Interviewer: The starting design is a 93-residue minibinder with this sequence: SNPLDELYDLLMELNDRYGEEAFRILDEMAEYVEEVEDESARAQFMDLLNQLREKHRELQNSSDEEERERIKNEIDMIQAQFPDVLIDQLLAQ

Its target is large ribosomal subunit protein bL9 from Candidatus Nomurabacteria, or possibly one domain of it: MRIILTTDIPKVGNRYDLKEFKDGYANVLIARGLALLATPQAIANLQAKKAQIEKKREEDMKVFDSIISTIDNRKVEIKVKANEKGHLFKSVSPRDVAQAIKEVSGVDIDEGSIVMDHIKEVGTHIVEIKKGNKKGKCEVLVVKA

Modelled complex:
Amino acid sequence: MRIILTTDIPKVGNRYDLKEFKDGYANVLIARGLALLATPQAIANLQAKKAQIEKKREEDMKVFDSIISTIDNRKVEIKVKANEKGHLFKSVSPRDVAQAIKEVSGVDIDEGSIVMDHIKEVGTHIVEIKKGNKKGKCEVLVVKA
Amino acid sequence: SNPLDELYDLLMELNDRYGEEAFRILDEMAEYVEEVEDESARAQFMDLLNQLREKHRELQNSSDEEERERIKNEIDMIQAQFPDVLIDQLLAQ
């Protein structure tokens, strides 16, 4: 029996995989809502869904590339309160950097994509930005307000 | 290796296998079942394996074509119970 997985199952396969199993096993997966029978219509719908997912992935990567292009070779400024020695009253977090990138690029970036230690001093700090296999760098300029 | 992953592979290999090859696969499955940490799952797997061994012996000793087909259907019914326990264990990982 040919079936399409509707969820990831460890060892067995991933969501949207077309698999063939003996009827007993396939029926267990279908009864649990973990798979659908692979009718010709279901296969056609699967192909359309995969194309939609790939198109969405391509769009997301283009957005990421545009963010990197916008911040490339420029400093993203964050104005903060600091003492006379340049030590911050409150450290700069990935969330603060994500907001600053949004203000510069006009595009939301997930704070989980920003790889950094918390910044405790004024000056230029380089942070890494990741999405999937892509990496970029952002120069964060922390200045006394 | 994870014993549940090995049990999955062997369960797929057992499909429509009979005679000495089936007994070899069932014996190998029993070895991995002993490594399953969940006591309830281990007991259920072993019970299903014992039922499968008995039916495979019955098939091996049968020469009547109608009886052989009936025994193969019984094997399929018992083997279909294995995934209920196995899928729960795989999802719990």

How does the binder sit on it?

Designer: The prediction cannot place it with any confidence, so there is no starting interface to describe. Every structure and outcome here comes from a structural model and, though plausible, is untested by experiment. Each variant is built on the best design so far, the current lead, and compared with it.

Interviewer: What does E66A do, in the binder's fourth helix?

Designer: It ranks about level with the starting design and is not kept. Trimming glutamate to alanine removes a negative charge, but the binder has no reliable placement either way.

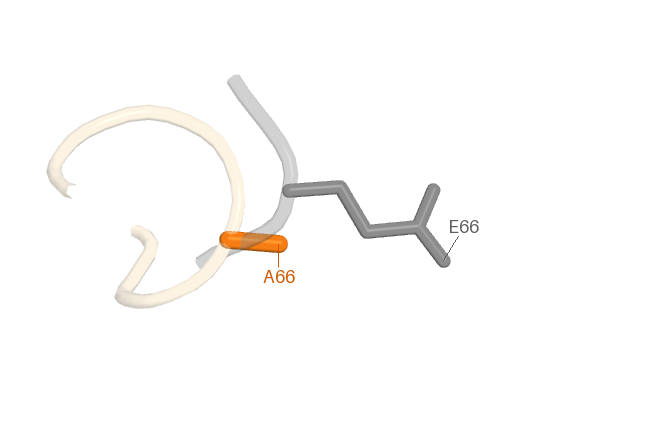
Binder substitution E66A, with the old side chain gray and the new one orange; target residues, blue in close-ups, are too distant to be drawn here. These views use one predicted model apiece and draw its polar contacts as dashes; only those that persist from model to model count as bonds in the text.

Interviewer: And A80P, further along that helix?

Designer: Again the ranking is essentially unchanged, and alanine stays. Proline tends to disturb a helix, but with neither version settling on the target, this says little about what the position needs.

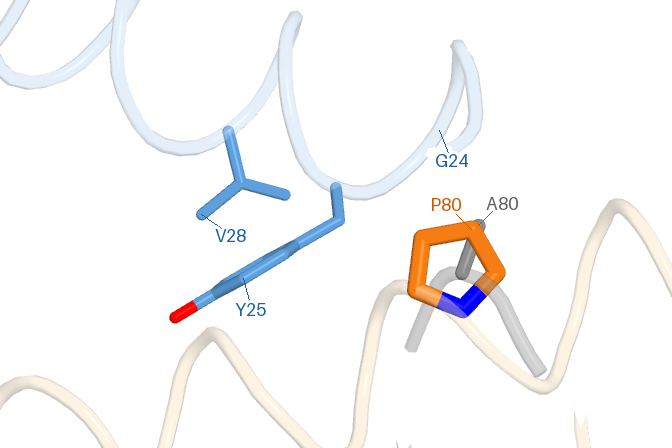
Binder substitution A80P beside target residues G24, Y25 and V28.

Interviewer: What about D5Q, in the binder's first helix?

Designer: That variant scores below the starting design. Glutamine is longer than aspartate and uncharged, but both placements are uncertain, so there are no contacts to explain the drop.

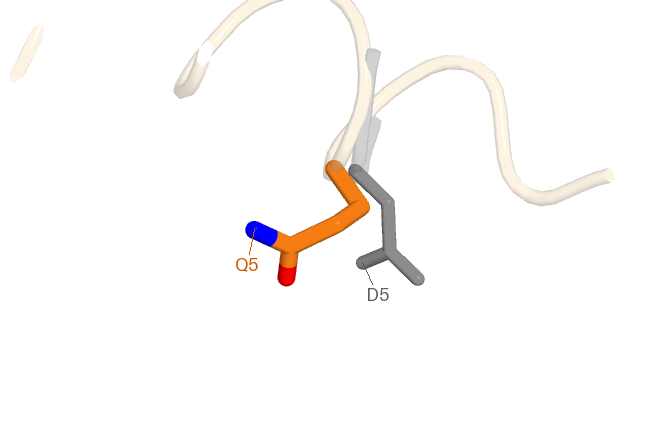
Binder substitution D5Q, with the old binder laid onto the new pose and no target residue near enough to draw.

Interviewer: How does M12I fare in the same helix?

Designer: It ranks worse, leaving the starting design as the current lead. Isoleucine branches next to the backbone and generally suits a helix less well than flexible methionine. That could matter, though neither design offers a trustworthy interface to inspect.

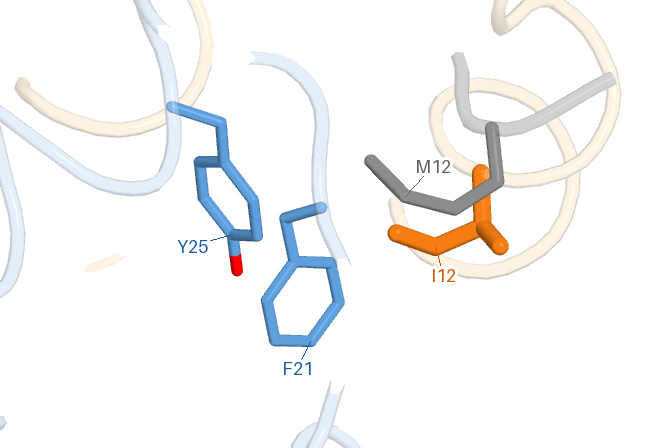
Binder substitution M12I with target residues F21 and Y25.

Interviewer: Back in the fourth helix, what happens with D84A?

Designer: D84A is predicted to boost binding, and this variant becomes the current lead. With aspartate the binder has no definite placement; with alanine it docks, and the backbone of A84 forms a hydrogen bond with R32 in a target helix. Since that bond needs no particular side chain, my inference is that removing aspartate spares the cost of burying a charge and lets the helix approach.

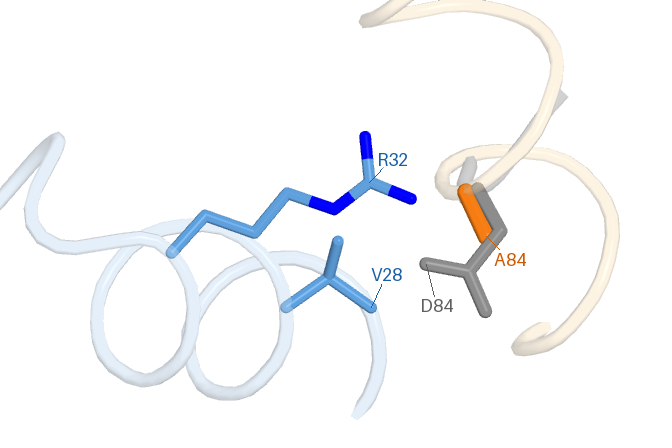
Binder substitution D84A near target residues V28 and R32.

Interviewer: With A84 in place, what does I87V do, a turn further on?

Designer: It is computed to be unfavorable. The binder's I87 rests against target Y25 and L29, an aromatic and aliphatic pair well suited to a hydrophobic partner. Valine is only one carbon smaller, yet the docking becomes uncertain, which suggests that isoleucine's reach matters.

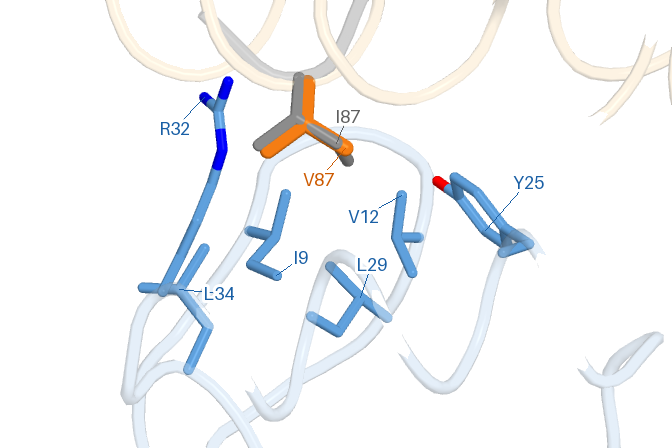
Binder substitution I87V among target residues including Y25, L29 and L34.

Interviewer: And I87A at the same position?

Designer: That ranks far worse than the current lead, so isoleucine stays. A lone methyl group replaces the side chain that meets target Y25 and L29, and the binder again cannot be placed reliably. A larger penalty for a larger truncation fits a hydrophobic space that needs filling.

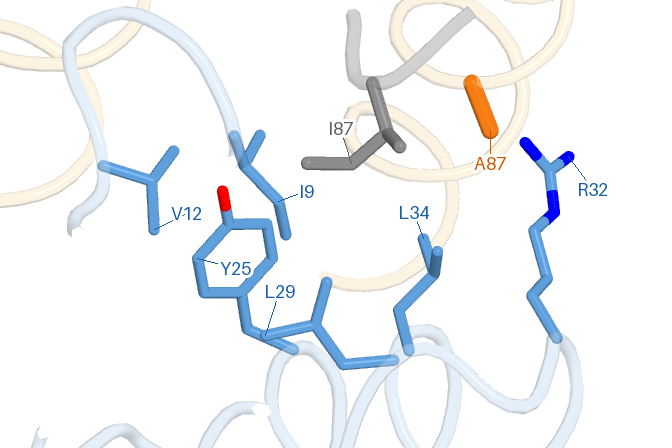
Binder substitution I87A, with the variant laid onto the earlier design's pose, among target residues including Y25 and L29.

Interviewer: What comes of Y8W, in the first helix?

Designer: It scores above the current lead and is carried forward with A84. Tyrosine lies against K11 and V12 in a target loop. Tryptophan keeps both contacts and also reaches target F21, while binder N15 gains packing against target Y25. The larger ring system probably covers more of this nonpolar surface.

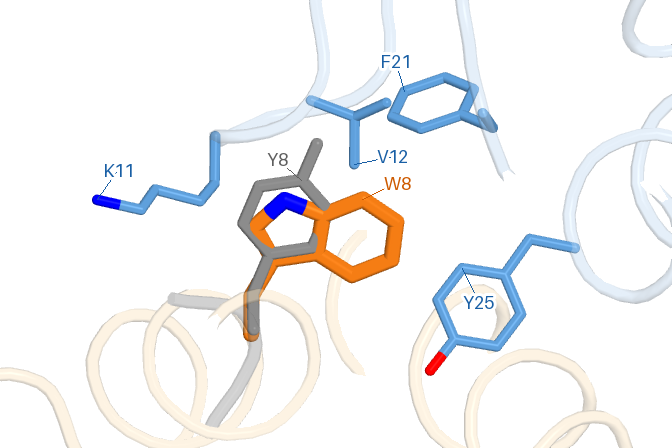
Binder substitution Y8W with target residues K11, V12, F21 and Y25.

Interviewer: How about L11I, one turn along the binder?

Designer: This substitution is predicted to diminish binding and is dropped. Leucine packs against target Y25, whereas the isoleucine variant has a backbone hydrogen bond to it instead. Binder L90 also gains contact with target K11. Moving the side chain's branch point seems to cost a fit against the ring that these new contacts do not repay.

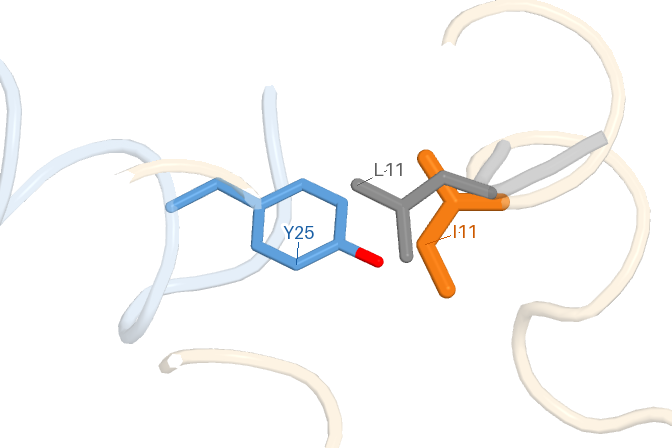
Binder substitution L11I next to target residue Y25.

Interviewer: What does N15Y do, in the loop after that helix?

Designer: It scores far below the current lead. The binder's N15 touches target K22 and Y25 and hydrogen-bonds to Y25, while the tyrosine variant has no dependable docking. A compact amide can sit close to the target's ring and offer a polar partner; a bulky aromatic may simply have no room.

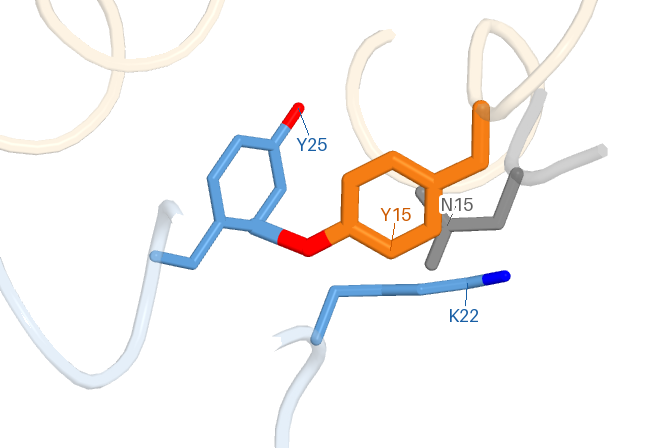
Binder substitution N15Y with target residues K22 and Y25.

Interviewer: And D9W, back in the first helix?

Designer: It is computed to be strongly unfavorable. Binder D9 forms a salt bridge with target K11, and with tryptophan the binder's position becomes uncertain. Losing the charge pair is a likely cause, although this substitution cannot separate that from the added bulk.

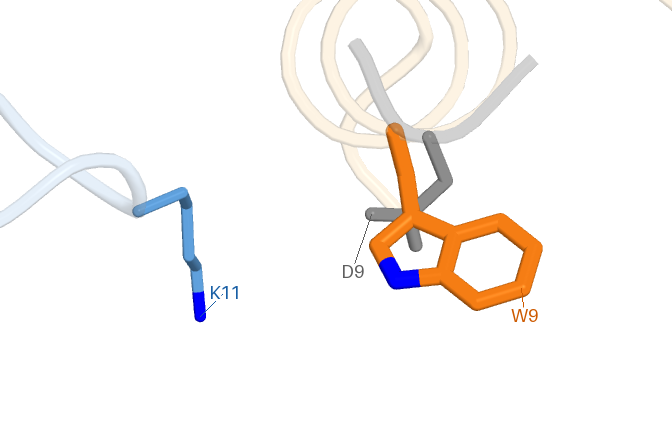
Binder substitution D9W beside target residue K11.

Interviewer: Near the binder's C-terminus, in the fourth helix, how does L90R fare?

Designer: It ranks far worse. Leucine only grazes the target loop at P10, K11 and V12, yet the arginine variant finds no clear placement. A positive charge near target K11 could be repelled, or leucine itself could be doing something useful.

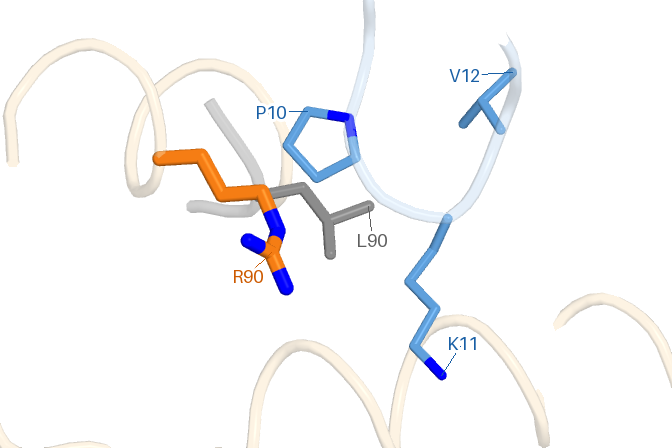
Binder substitution L90R near target residues P10, K11 and V12.

Interviewer: What about L90A?

Designer: That is predicted to diminish binding sharply, so leucine remains. Its light contact with the target loop again gives way to an unresolved pose. Alanine is neutral, so repulsion cannot explain both variants. Perhaps leucine supports the binder's own fold or shields the edge of the interface; its faint target contacts do not account for such large losses.

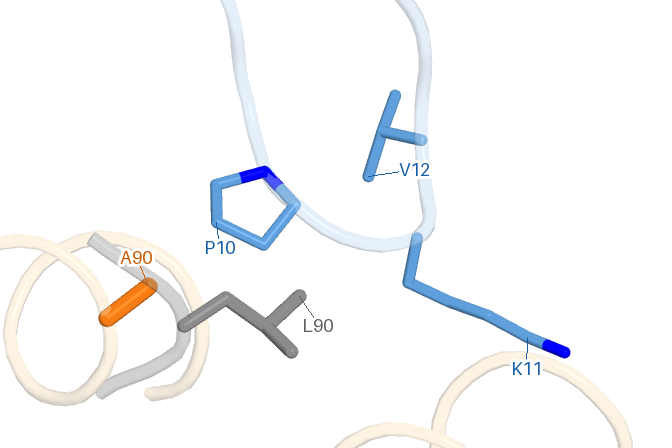
Binder substitution L90A, with the variant laid onto the earlier design's pose, near target residues P10, K11 and V12.

Interviewer: Returning to binder position 80, what does A80G do?

Designer: The variant scores below the current lead. Alanine nestles against target G24, where the absence of a side chain lets a methyl group come close. Glycine merely brushes target G24, Y25 and V28, and binder N15 loses its packing against Y25. Glycine may both leave a gap and loosen the helix.

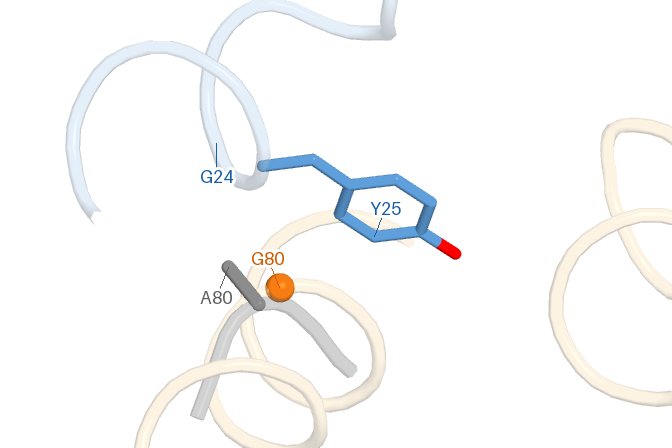
Binder substitution A80G with target residues G24 and Y25.

Interviewer: How does I87M compare with the current lead?

Designer: It ranks far worse. In the current lead, binder I87 contacts target L29, and methionine leaves the docking in doubt. Taken with valine and alanine, this suggests that being hydrophobic is not enough: the site seems to prefer isoleucine's size and branched shape.

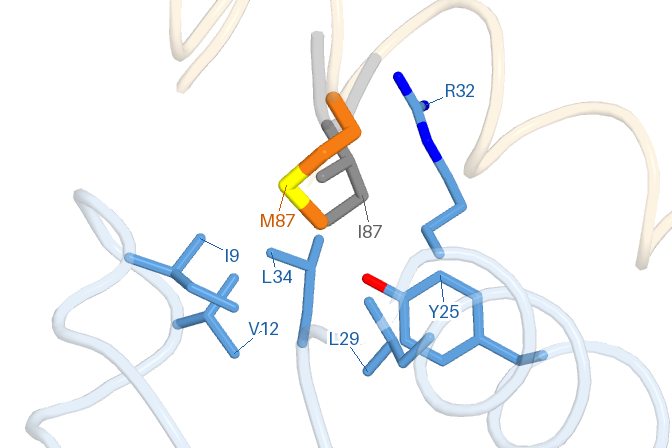
Binder substitution I87M among target residues including I9, L29 and L34.

Interviewer: And A80L?

Designer: It is computed to be unfavorable, and alanine is retained. Leucine still meets target G24, but binder N15 loses contact with target K22, perhaps because the extra bulk shifts the binder. Alanine thus outranks both a smaller and a larger residue. Proline's neutral result belongs to a design with no settled interface to disturb.

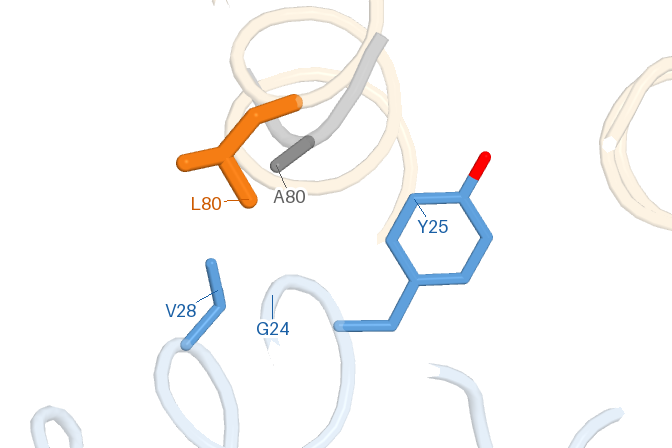
Binder substitution A80L beside target residues G24, Y25 and V28.

Interviewer: What happens next door, with Q79R?

Designer: That variant scores far below the current lead. Binder Q79 both lies against target Y25 and hydrogen-bonds to it, whereas arginine yields no reliable arrangement. The longer side chain may miss that geometry, and it may also bring a positive charge too near target K22.

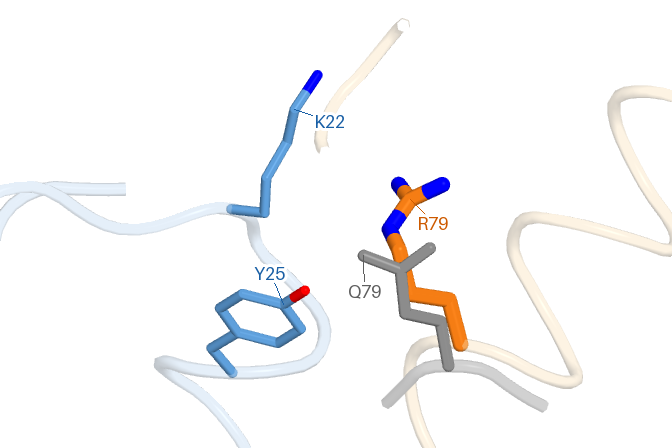
Binder substitution Q79R with target residues K22 and Y25.

Interviewer: What does P83F do, also in the fourth helix?

Designer: P83F is predicted to boost binding greatly, and the variant becomes the current lead. Proline contacts only target Y25. Phenylalanine keeps that contact and extends to V28 and L29, although binder M12 loses its packing against target F21. The ring plausibly fills a hydrophobic patch on the target helix. Removing proline may also steady the binder's helix, and this variant cannot tell the two effects apart.

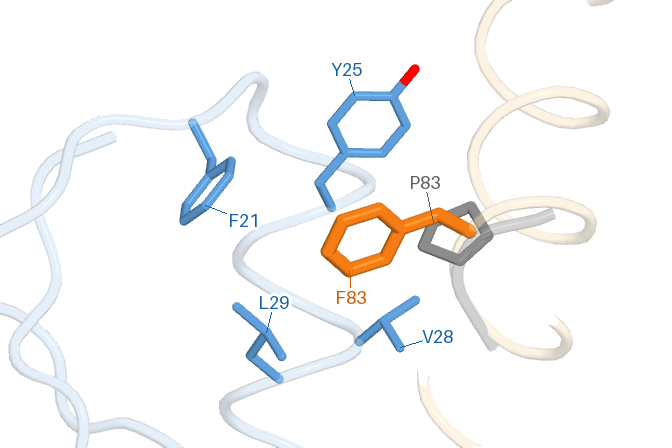
Binder substitution P83F with target residues F21, Y25, V28 and L29.

Interviewer: Which design is best overall?

Designer: The one combining Y8W, P83F and D84A, which ranks far better than the start and has a confidently predicted interface. Its sequence is: SNPLDELWDLLMELNDRYGEEAFRILDEMAEYVEEVEDESARAQFMDLLNQLREKHRELQNSSDEEERERIKNEIDMIQAQFFAVLIDQLLAQ

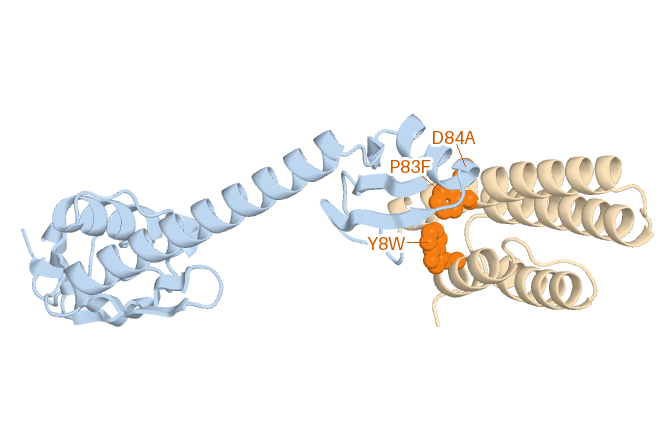
The whole final complex, with the target pale blue, the binder pale orange and the side chains that differ from the start as orange spheres.

Interviewer: So what does this target want from a binder?

Designer: The predictions favor a closely fitted hydrophobic face against the target's helical residues G24, Y25, V28 and L29. The binder's fourth helix supplies an aromatic F83 across the last three, a branched I87 against L29, and small alanines at 80 and 84 against G24 and V28. Its L91 meets target I9 and L34. From the first helix, the broad ring of W8 covers target K11, V12 and F21.

Target Y25 is the hub. Binder L11, M12 and F83 give it nonpolar neighbors, while the amide residues N15 and Q79 add hydrogen bonds. Around this center, acidic binder residues pair with the target's positive charges: D9 with K11, D16 and D76 with K22, and D88 with R32. Of those pairs, only the first is probed by a substitution.

Interviewer: And what should a design avoid?

Designer: On the binder, the predictions disfavor shrinking or reshaping I87, putting isoleucine at 11, and using glycine or leucine at 80. They also go against aspartate at 84, proline at 83, arginine at 79, and giving up L90, however light its contact looks. Large rings are favored at 8 and 83, where they reach more hydrophobic surface, and disfavored at 9 and 15, where they replace a compact side chain that already has a polar partner.